How can a nanobody grip a surface where oily side chains lie among charged ones and exposed backbone? This site on a NIPSNAP domain-containing protein from Sulfobacillus spans helices, strands and loops, and a binder must cover its nonpolar parts without burying polar groups that lack partners. All structures and binding effects here are computed, and none was measured.

Target sequence: MTRYIVEFRTNPGEGDKAMGLFRQMKEYFKNQHQKTLEVFYQAFGAPGTFQAVMDFESLAQLETLANAIRKDPAYQRLSDEARRVFTADSFSTSVYYQV

Starting nanobody: EVQLVESGGGLVQAGESLRLSCAASGSISLILQMGWYRQPPGKQREGVAAITLFDGTGYAESVKGRFAISKANAKNTVYLQMNSLRPEDTAVYYCKVKSLKDTYWGQGTQVTVSS

The two are predicted to dock like this:
Amino acid sequence: MTRYIVEFRTNPGEGDKAMGLFRQMKEYFKNQHQKTLEVFYQAFGAPGTFQAVMDFESLAQLETLANAIRKDPAYQRLSDEARRVFTADSFSTSVYYQV
Amino acid sequence: EVQLVESGGGLVQAGESLRLSCAASGSISLILQMGWYRQPPGKQREGVAAITLFDGTGYAESVKGRFAISKANAKNTVYLQMNSLRPEDTAVYYCKVKSLKDTYWGQGTQVTVSS
Repeated sequence: MTRYIVEFRTNPGEGDKAMGLFRQMKEYFKNQHQKTLEVFYQAFGAPGTFQAVMDFESLAQLETLANAIRKDPAYQRLSDEARRVFTADSFSTSVYYQV
Repeated sequence: EVQLVESGGGLVQAGESLRLSCAASGSISLILQMGWYRQPPGKQREGVAAITLFDGTGYAESVKGRFAISKANAKNTVYLQMNSLRPEDTAVYYCKVKSLKDTYWGQGTQVTVSS
């Protein structure tokens, strides 16, 4: 199992828009790619902090999905809407292998 | 060994535009995130814009609506389009690339915006 994790924060005042985008992103990955996107809110700590998680059978599967969504106009529209919501210096990305 | 090559900095007048680019050369593992940071004179380095493997993007509030980050994955290159530049955008701009195995920083390119 290969786990992709992104931690990030939303800009102040963008919480409601962020929740709508998370719903749309979850639907997109489920319907178009049969992938489950999980999103977690940090209940205690810095305000507006979230963690998005997606699991893959392999690193190759992760790369294949990343390449596919770049060519999909539907995903590009979602990505364009998201760019006003998130804080630049908050992104922390990681890939884990199951041991 | 991986090298980051930055270009596009310089001296411009307020209101003008610049485009920064940063290309990663060498054998680099899967890139998870690319971004731009800046260090204004006498201040700490701060995040400007970032783009992730799945094209998630984020911007500092001070540049939102004026700057745009993009990437060309086939070239392992990240860009920063900087429009409507202001004197407070004056800084050394750094490219950051985070791959599976390592994080790399560019040497920095000076951007100076005169009033």

Numbering is sequential along each chain, with no antibody scheme. Substitutions are always in the binder, and each mutant is compared with its parent, the best design so far.

## Mutant 1

Binder L30 rests on target E63, L32 on V95 and T57 on R83, while D55 hydrogen-bonds to Q76 and, through backbone, S79. What follows from L to M at position 30, L to T at 32, D to E at 55 and T to S at 57?

Prediction: The mutant comes out ahead and becomes the parent. M30 adds target L59, and T32 packs against and hydrogen-bonds to T93, which loses its bond to binder Q33. E55 trades Q76 for contact with R70, and S57 only grazes the target. No single substitution can be credited.

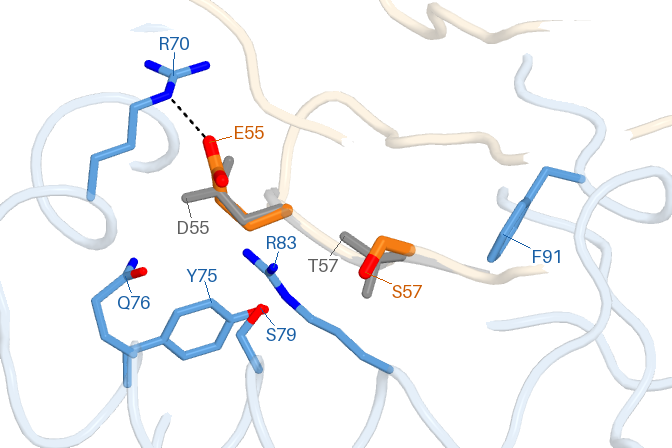
D to E at 55 and T to S at 57, with old side chains gray, new ones orange and target residues, including R70, Q76 and R83, blue. Each close-up shows one of several predicted models, with close polar atoms joined by dashes; only those that persist from model to model count as bonds in the text.

## Mutant 2

Binder T32 meets target T93, A50 meets F91, E55 meets R70 and S79, and S57 makes only light contact. How do T to M at position 32, A to R at 50, E to K at 55 and S to L at 57 fare?

Prediction: A large predicted loss, with no reliable placement of the binder. Crowding at target F91 or charge repulsion near R70 could contribute.

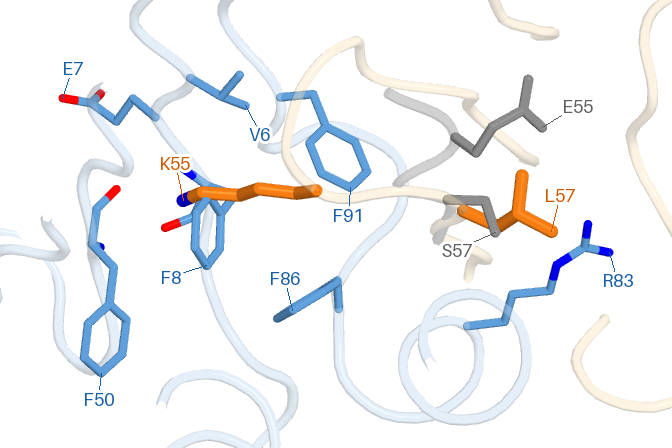
E to K at 55 and S to L at 57, overlaid on the parent's pose near target R83, F86 and F91.

## Mutant 3

Binder G58, in CDR2, skims target R83, F86, T87, A88 and F91. What does G to L at position 58 do?

Prediction: It is predicted to weaken binding greatly, and no dependable complex emerges. Glycine has no side chain and permits unusual backbone angles, and either property may matter here.

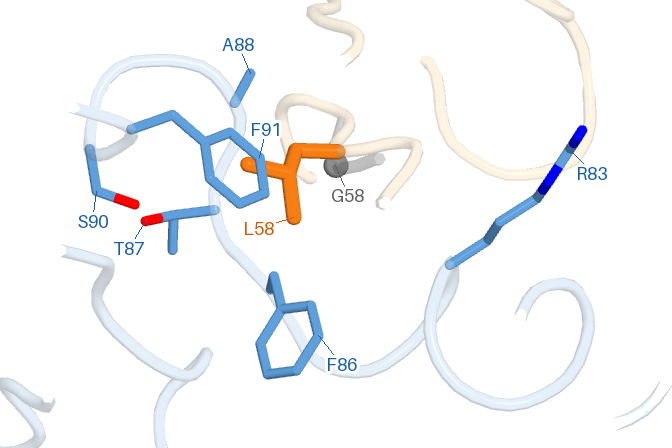
G to L at 58, overlaid on the parent's pose near target F86, T87 and A88.

## Mutant 4

Binder S99, in CDR3, has no consistent contact with the target. What comes of S to D at position 99?

Prediction: This mutant is superior by the score, so D99 is carried forward. The aspartate has no regular target partner either, and the contacts do not explain the gain.

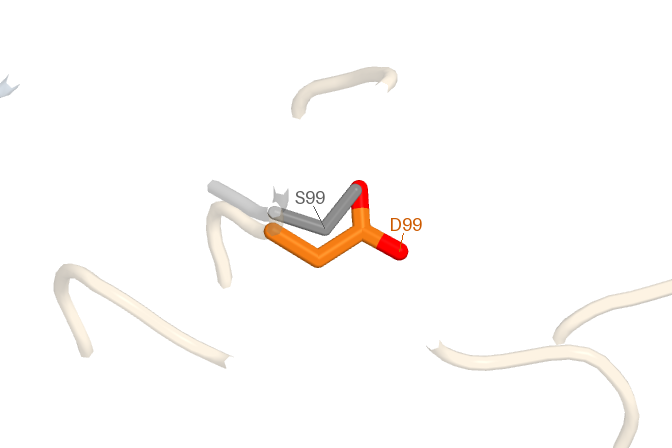
S to D at 99, with no target residue close enough to draw.

## Mutant 5

Binder L53 lies against target Y4 and A66, and F54 sits among Y4, F29, L62, L65, A66 and I69. S57 makes glancing contacts, and L100 covers target L59 and V95. What about L to Q at position 53, F to L at 54, S to D at 57 and L to Q at 100?

Prediction: The mutant falls far behind, and its position on the target is uncertain. Replacing leucines with polar amides while removing an aromatic ring probably sacrifices nonpolar packing, though the effects cannot be separated.

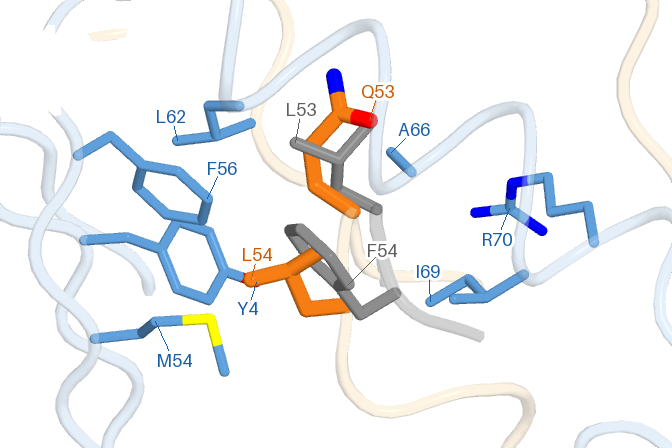
F to L at 54 and L to Q at 53, with target Y4, L62, A66 and I69.

## Mutant 6

Binder E55 leans on target I69 and hydrogen-bonds to Q76. How does E to W at position 55 compare?

Prediction: It is far inferior by the score. W55 reaches target V6, F8, F22, M25, L37 and F86, and its binder neighbors gain contacts too. Reaching these largely different partners may require a costly rearrangement, so more contact need not mean a better fit.

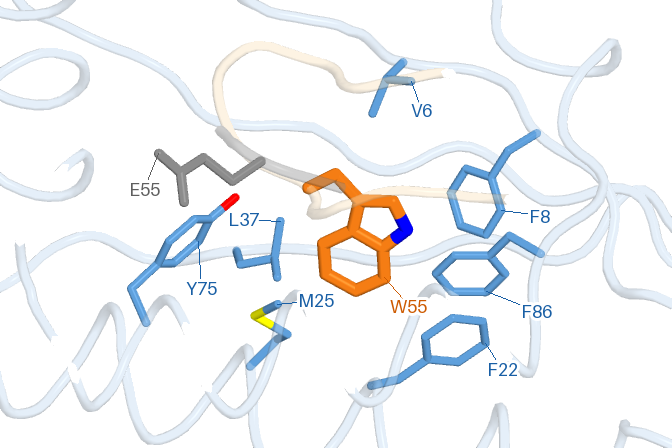
E to W at 55 near target F8, F22 and M25, with the parent overlaid on the new pose.

## Mutant 7

Binder A50 and T52 press on target F91, with T52 also on T93. L53 meets target Y4 and A66, and Y59 meets R83. What happens with A to V at position 50, T to A at 52, L to R at 53 and Y to T at 59?

Prediction: Together they are predicted to diminish binding sharply, leaving no trustworthy pose. Putting charged arginine on a nonpolar patch is one plausible cause among several.

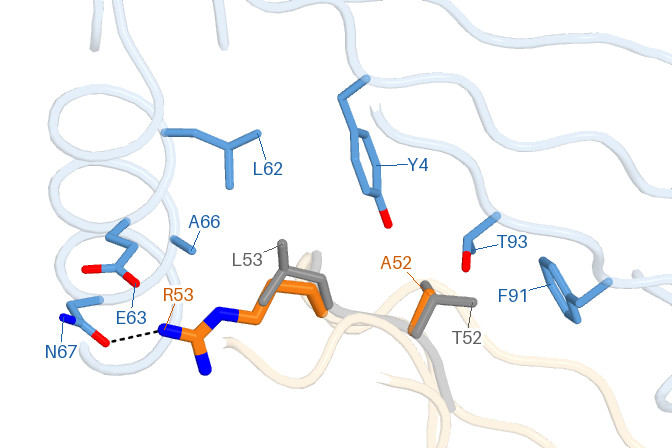
L to R at 53 and T to A at 52, with target Y4, A66, F91 and T93.

## Mutant 8

Binder G58 lies lightly against the target loop bearing F86 and F91. What is the effect of G to F at position 58?

Prediction: The predicted loss is large, and the binder finds no convincing placement. Aromatic rings can pack together, but there appears to be no room for another here.

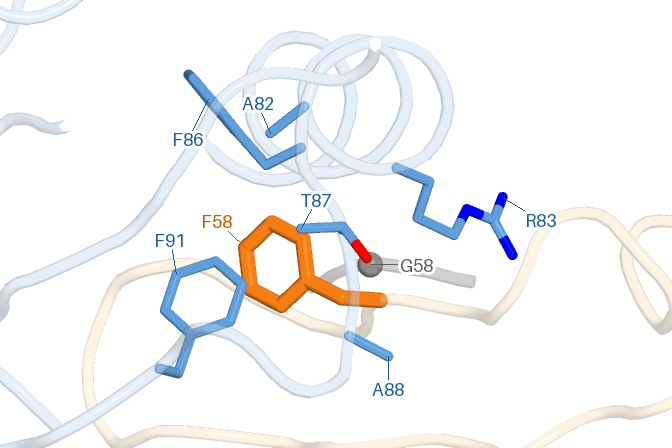
G to F at 58, with target R83, F86, A88 and F91.

## Mutant 9

Binder G58 also brushes the target's positively charged R83. How does G to E at position 58 fare?

Prediction: It comes out far behind, without a credible pose. Any attraction to the arginine seems unable to repay the cost of adding a side chain.

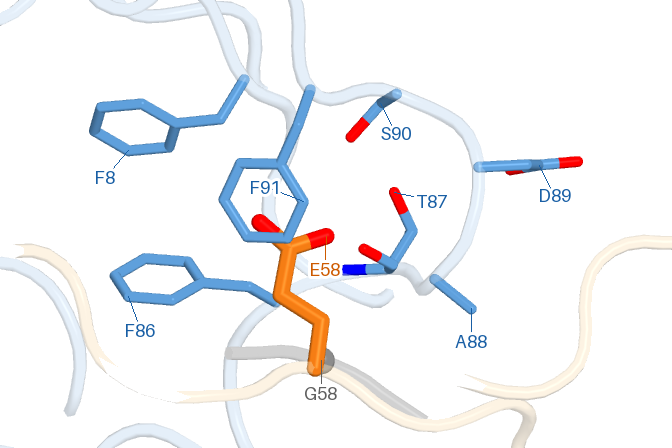
G to E at 58, overlaid on the parent's pose near target A88, D89 and F91.

## Mutant 10

Binder Y59 rests against target R83. What does Y to H at position 59 change?

Prediction: The two are about level by the score, and the parent stays. H59 keeps the R83 contact, and binder K64 gains a salt bridge to target E14. A smaller flat ring apparently serves about as well.

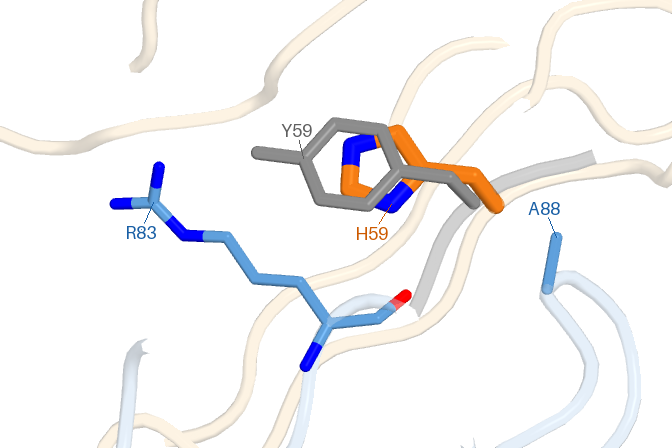
Y to H at 59, with target R83 and A88.

## Mutant 11

Binder T32, in CDR1, both packs against and hydrogen-bonds to target T93. What follows from T to S at position 32?

Prediction: Binding is predicted to weaken greatly. Serine keeps the hydrogen bond but loses the packing, while binder Y37 gains contact with target D89. Threonine's methyl group seems to supply something the hydroxyl alone cannot.

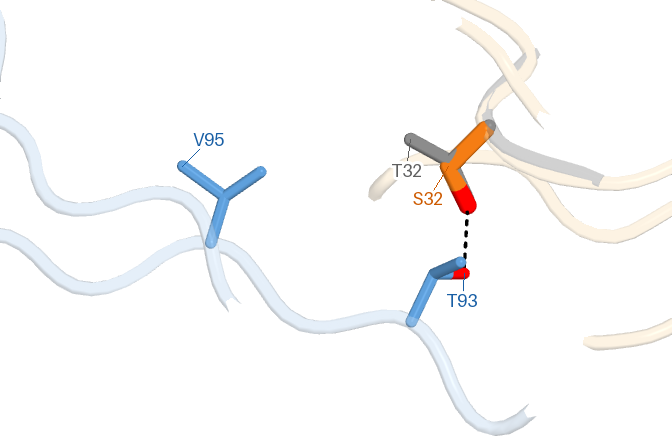
T to S at 32, with target T93 and V95.

## Mutant 12

Binder T32 offers target T93 both polar and nonpolar contact. What about T to L at position 32, which restores the starting residue?

Prediction: Predicted binding is essentially unchanged, and T32 stays. Leucine lies along target T93, S94 and V95, while binder Q33 takes up hydrogen bonding to T93. Set beside serine, this suggests that position 32 needs packing more than a hydrogen bond of its own.

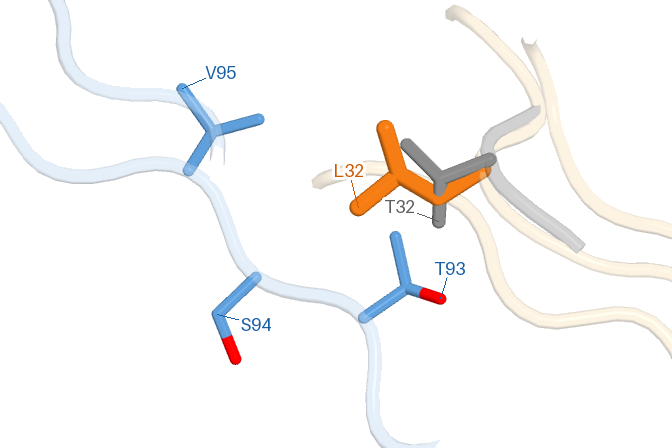
T to L at 32, with target T93, S94 and V95.

## Mutant 13

Binder G56, in CDR2, only just reaches target F91. What does G to I at position 56 do?

Prediction: It is predicted to boost binding greatly, and I56 joins the parent. Isoleucine nestles against target S79, A82, F86 and F91, probably filling a mostly nonpolar gap between helix and loop. Binder F54 adds target M54, although T52 loses contact with T93 and E55 loses its bond to Q76.

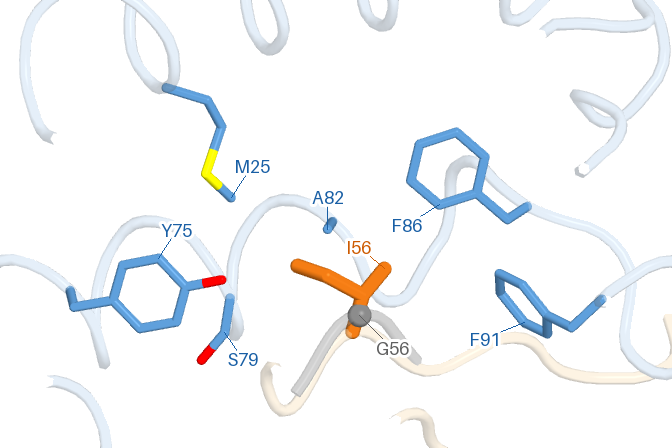
G to I at 56, with target S79, A82, F86 and F91.

## Mutant 14

Binder A50 touches target F91, L53 covers Y4, L62 and A66, and S57 is loosely engaged. Y59 rests on target R83 and pairs backbones with F86. What comes of A to G at position 50, L to I at 53, S to G at 57 and Y to W at 59?

Prediction: A large predicted loss. G50 gives up target F91, I53 loses L62, and W59 lacks the backbone bond. Binder F54 also loses target F29 and M54. New contacts with T93 apparently cannot offset this widespread loosening, whose cause is not isolated.

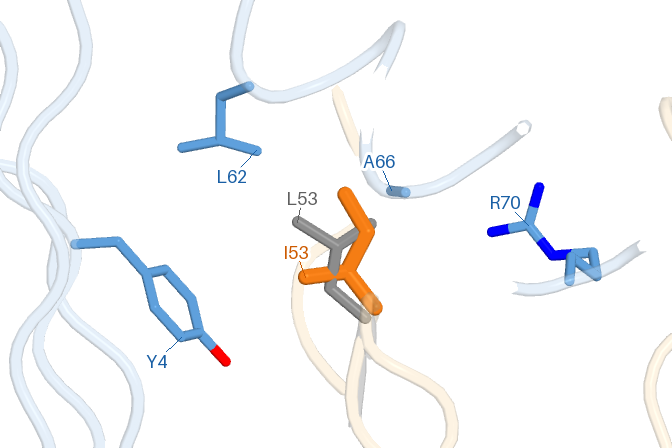
L to I at 53, with target Y4, L62, A66 and R70.

## Mutant 15

Binder I56 sits against target S79, A82, F86 and F91. How does I to Q at position 56 compare?

Prediction: Glutamine is inferior by the score. It hydrogen-bonds to target Y75 but retains only F91 of the earlier packing, and binder F54 loses target M54. This space seems to prefer nonpolar bulk to an amide.

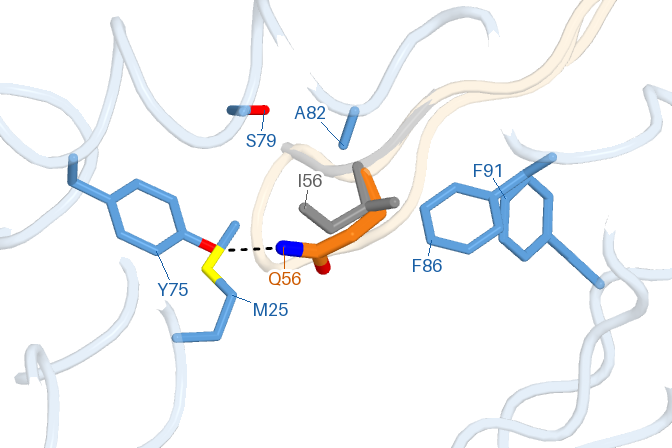
I to Q at 56, with target Y75, A82, F86 and F91.

## Mutant 16

With I56 in place, binder G58 still just skims target R83 and the neighboring loop. What happens with G to Q at position 58?

Prediction: The mutant comes out far behind. Q58 hydrogen-bonds to the backbone of target T87, D89, S90 and F91, yet binder A50 loses F91, F54 loses M54, and Y59 loses its backbone pairing with F86. The added side chain may wedge the surrounding interface out of position.

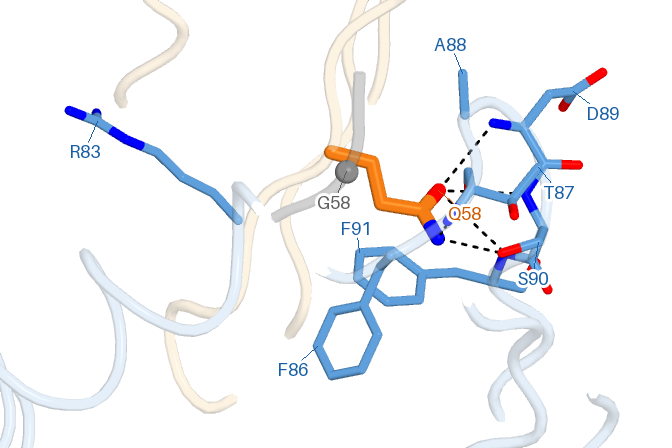
G to Q at 58, with target T87, D89, S90 and F91.

## Mutant 17

Binder M30 contacts target L59 and E63, T32 contacts Y4 and T93, F54 fills the nonpolar pocket, and S57 makes faint contact. How do M to L at position 30, T to L at 32, F to L at 54 and S to T at 57 fare?

Prediction: The set is predicted to diminish binding. L30 and T57 keep the same partners, and L32 lies along target T93 to V95. L54 retains target Y4, A66 and I69 but loses F29, M54, L62 and L65, making the emptier pocket a likely but unproven cause.

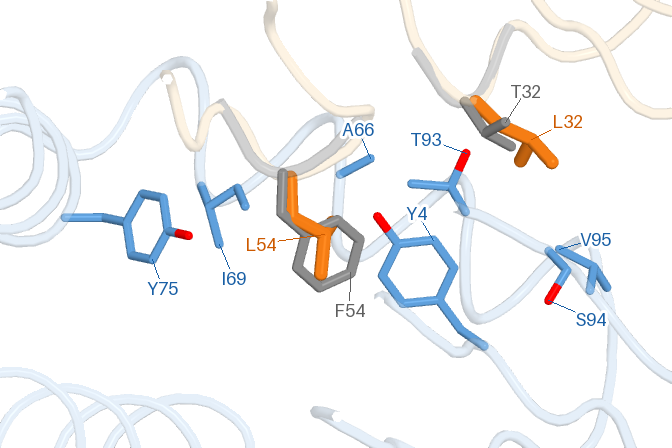
F to L at 54 and T to L at 32, with target Y4, A66, I69 and T93.

## Mutant 18

Binder S57 grazes target A82, R83, F86 and F91. What is the effect of S to Q at position 57?

Prediction: The score shows no clear change, so the parent stays. Q57 packs against and hydrogen-bonds to target R83, while binder I56 loses A82. These effects may cancel.

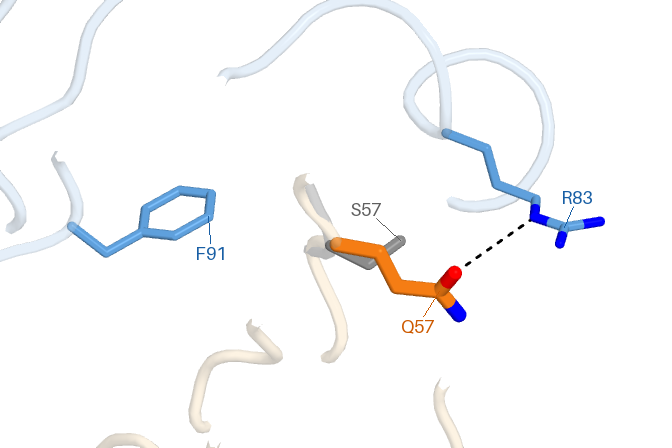
S to Q at 57, with target R83 and F91.

## What this target wants

The best design is mutant 13, far superior to the start by the score and with a confidently modelled interface. It carries M30, T32, E55, I56, S57 and D99.

Final sequence: EVQLVESGGGLVQAGESLRLSCAASGSISMITQMGWYRQPPGKQREGVAAITLFEISGYAESVKGRFAISKANAKNTVYLQMNSLRPEDTAVYYCKVKDLKDTYWGQGTQVTVSS

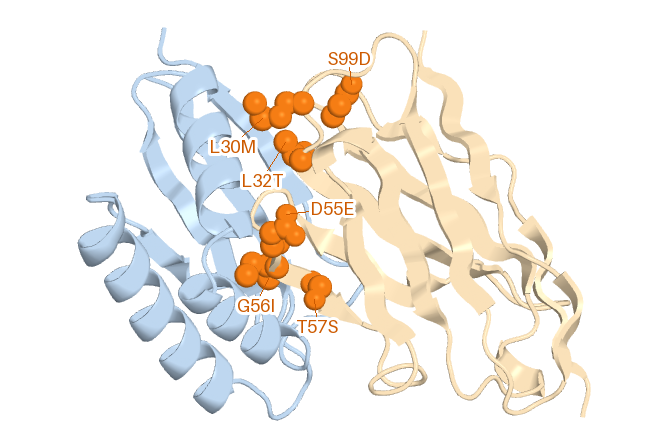
The final complex, with the target pale blue, the binder pale orange and side chains that differ from the start as orange spheres.

The predictions favor a nonpolar center built from CDR2. Binder I56 fills the space by target A82, F86 and F91, and has the clearest individual support. L53 and aromatic F54 cover target Y4 and the adjacent helix, while small A50 and T52 meet F91, though these positions were changed only in groups.

Around that center, the predictions favor threonine or leucine at 32 to pack against target T93, and accept tyrosine or histidine at 59 against R83. Binder M30 and L100 cover target L59, and E55 pairs with R70. Position 57 tolerates serine or glutamine, and aspartate is favored at 99 for reasons the contacts do not reveal.

They disfavor serine at 32, tryptophan at 55, glutamine in place of I56, and combinations that shrink the nonpolar center or make it polar. Position 58 is best left as glycine, since every replacement tried there, whether oily, charged or polar, brings a large predicted loss.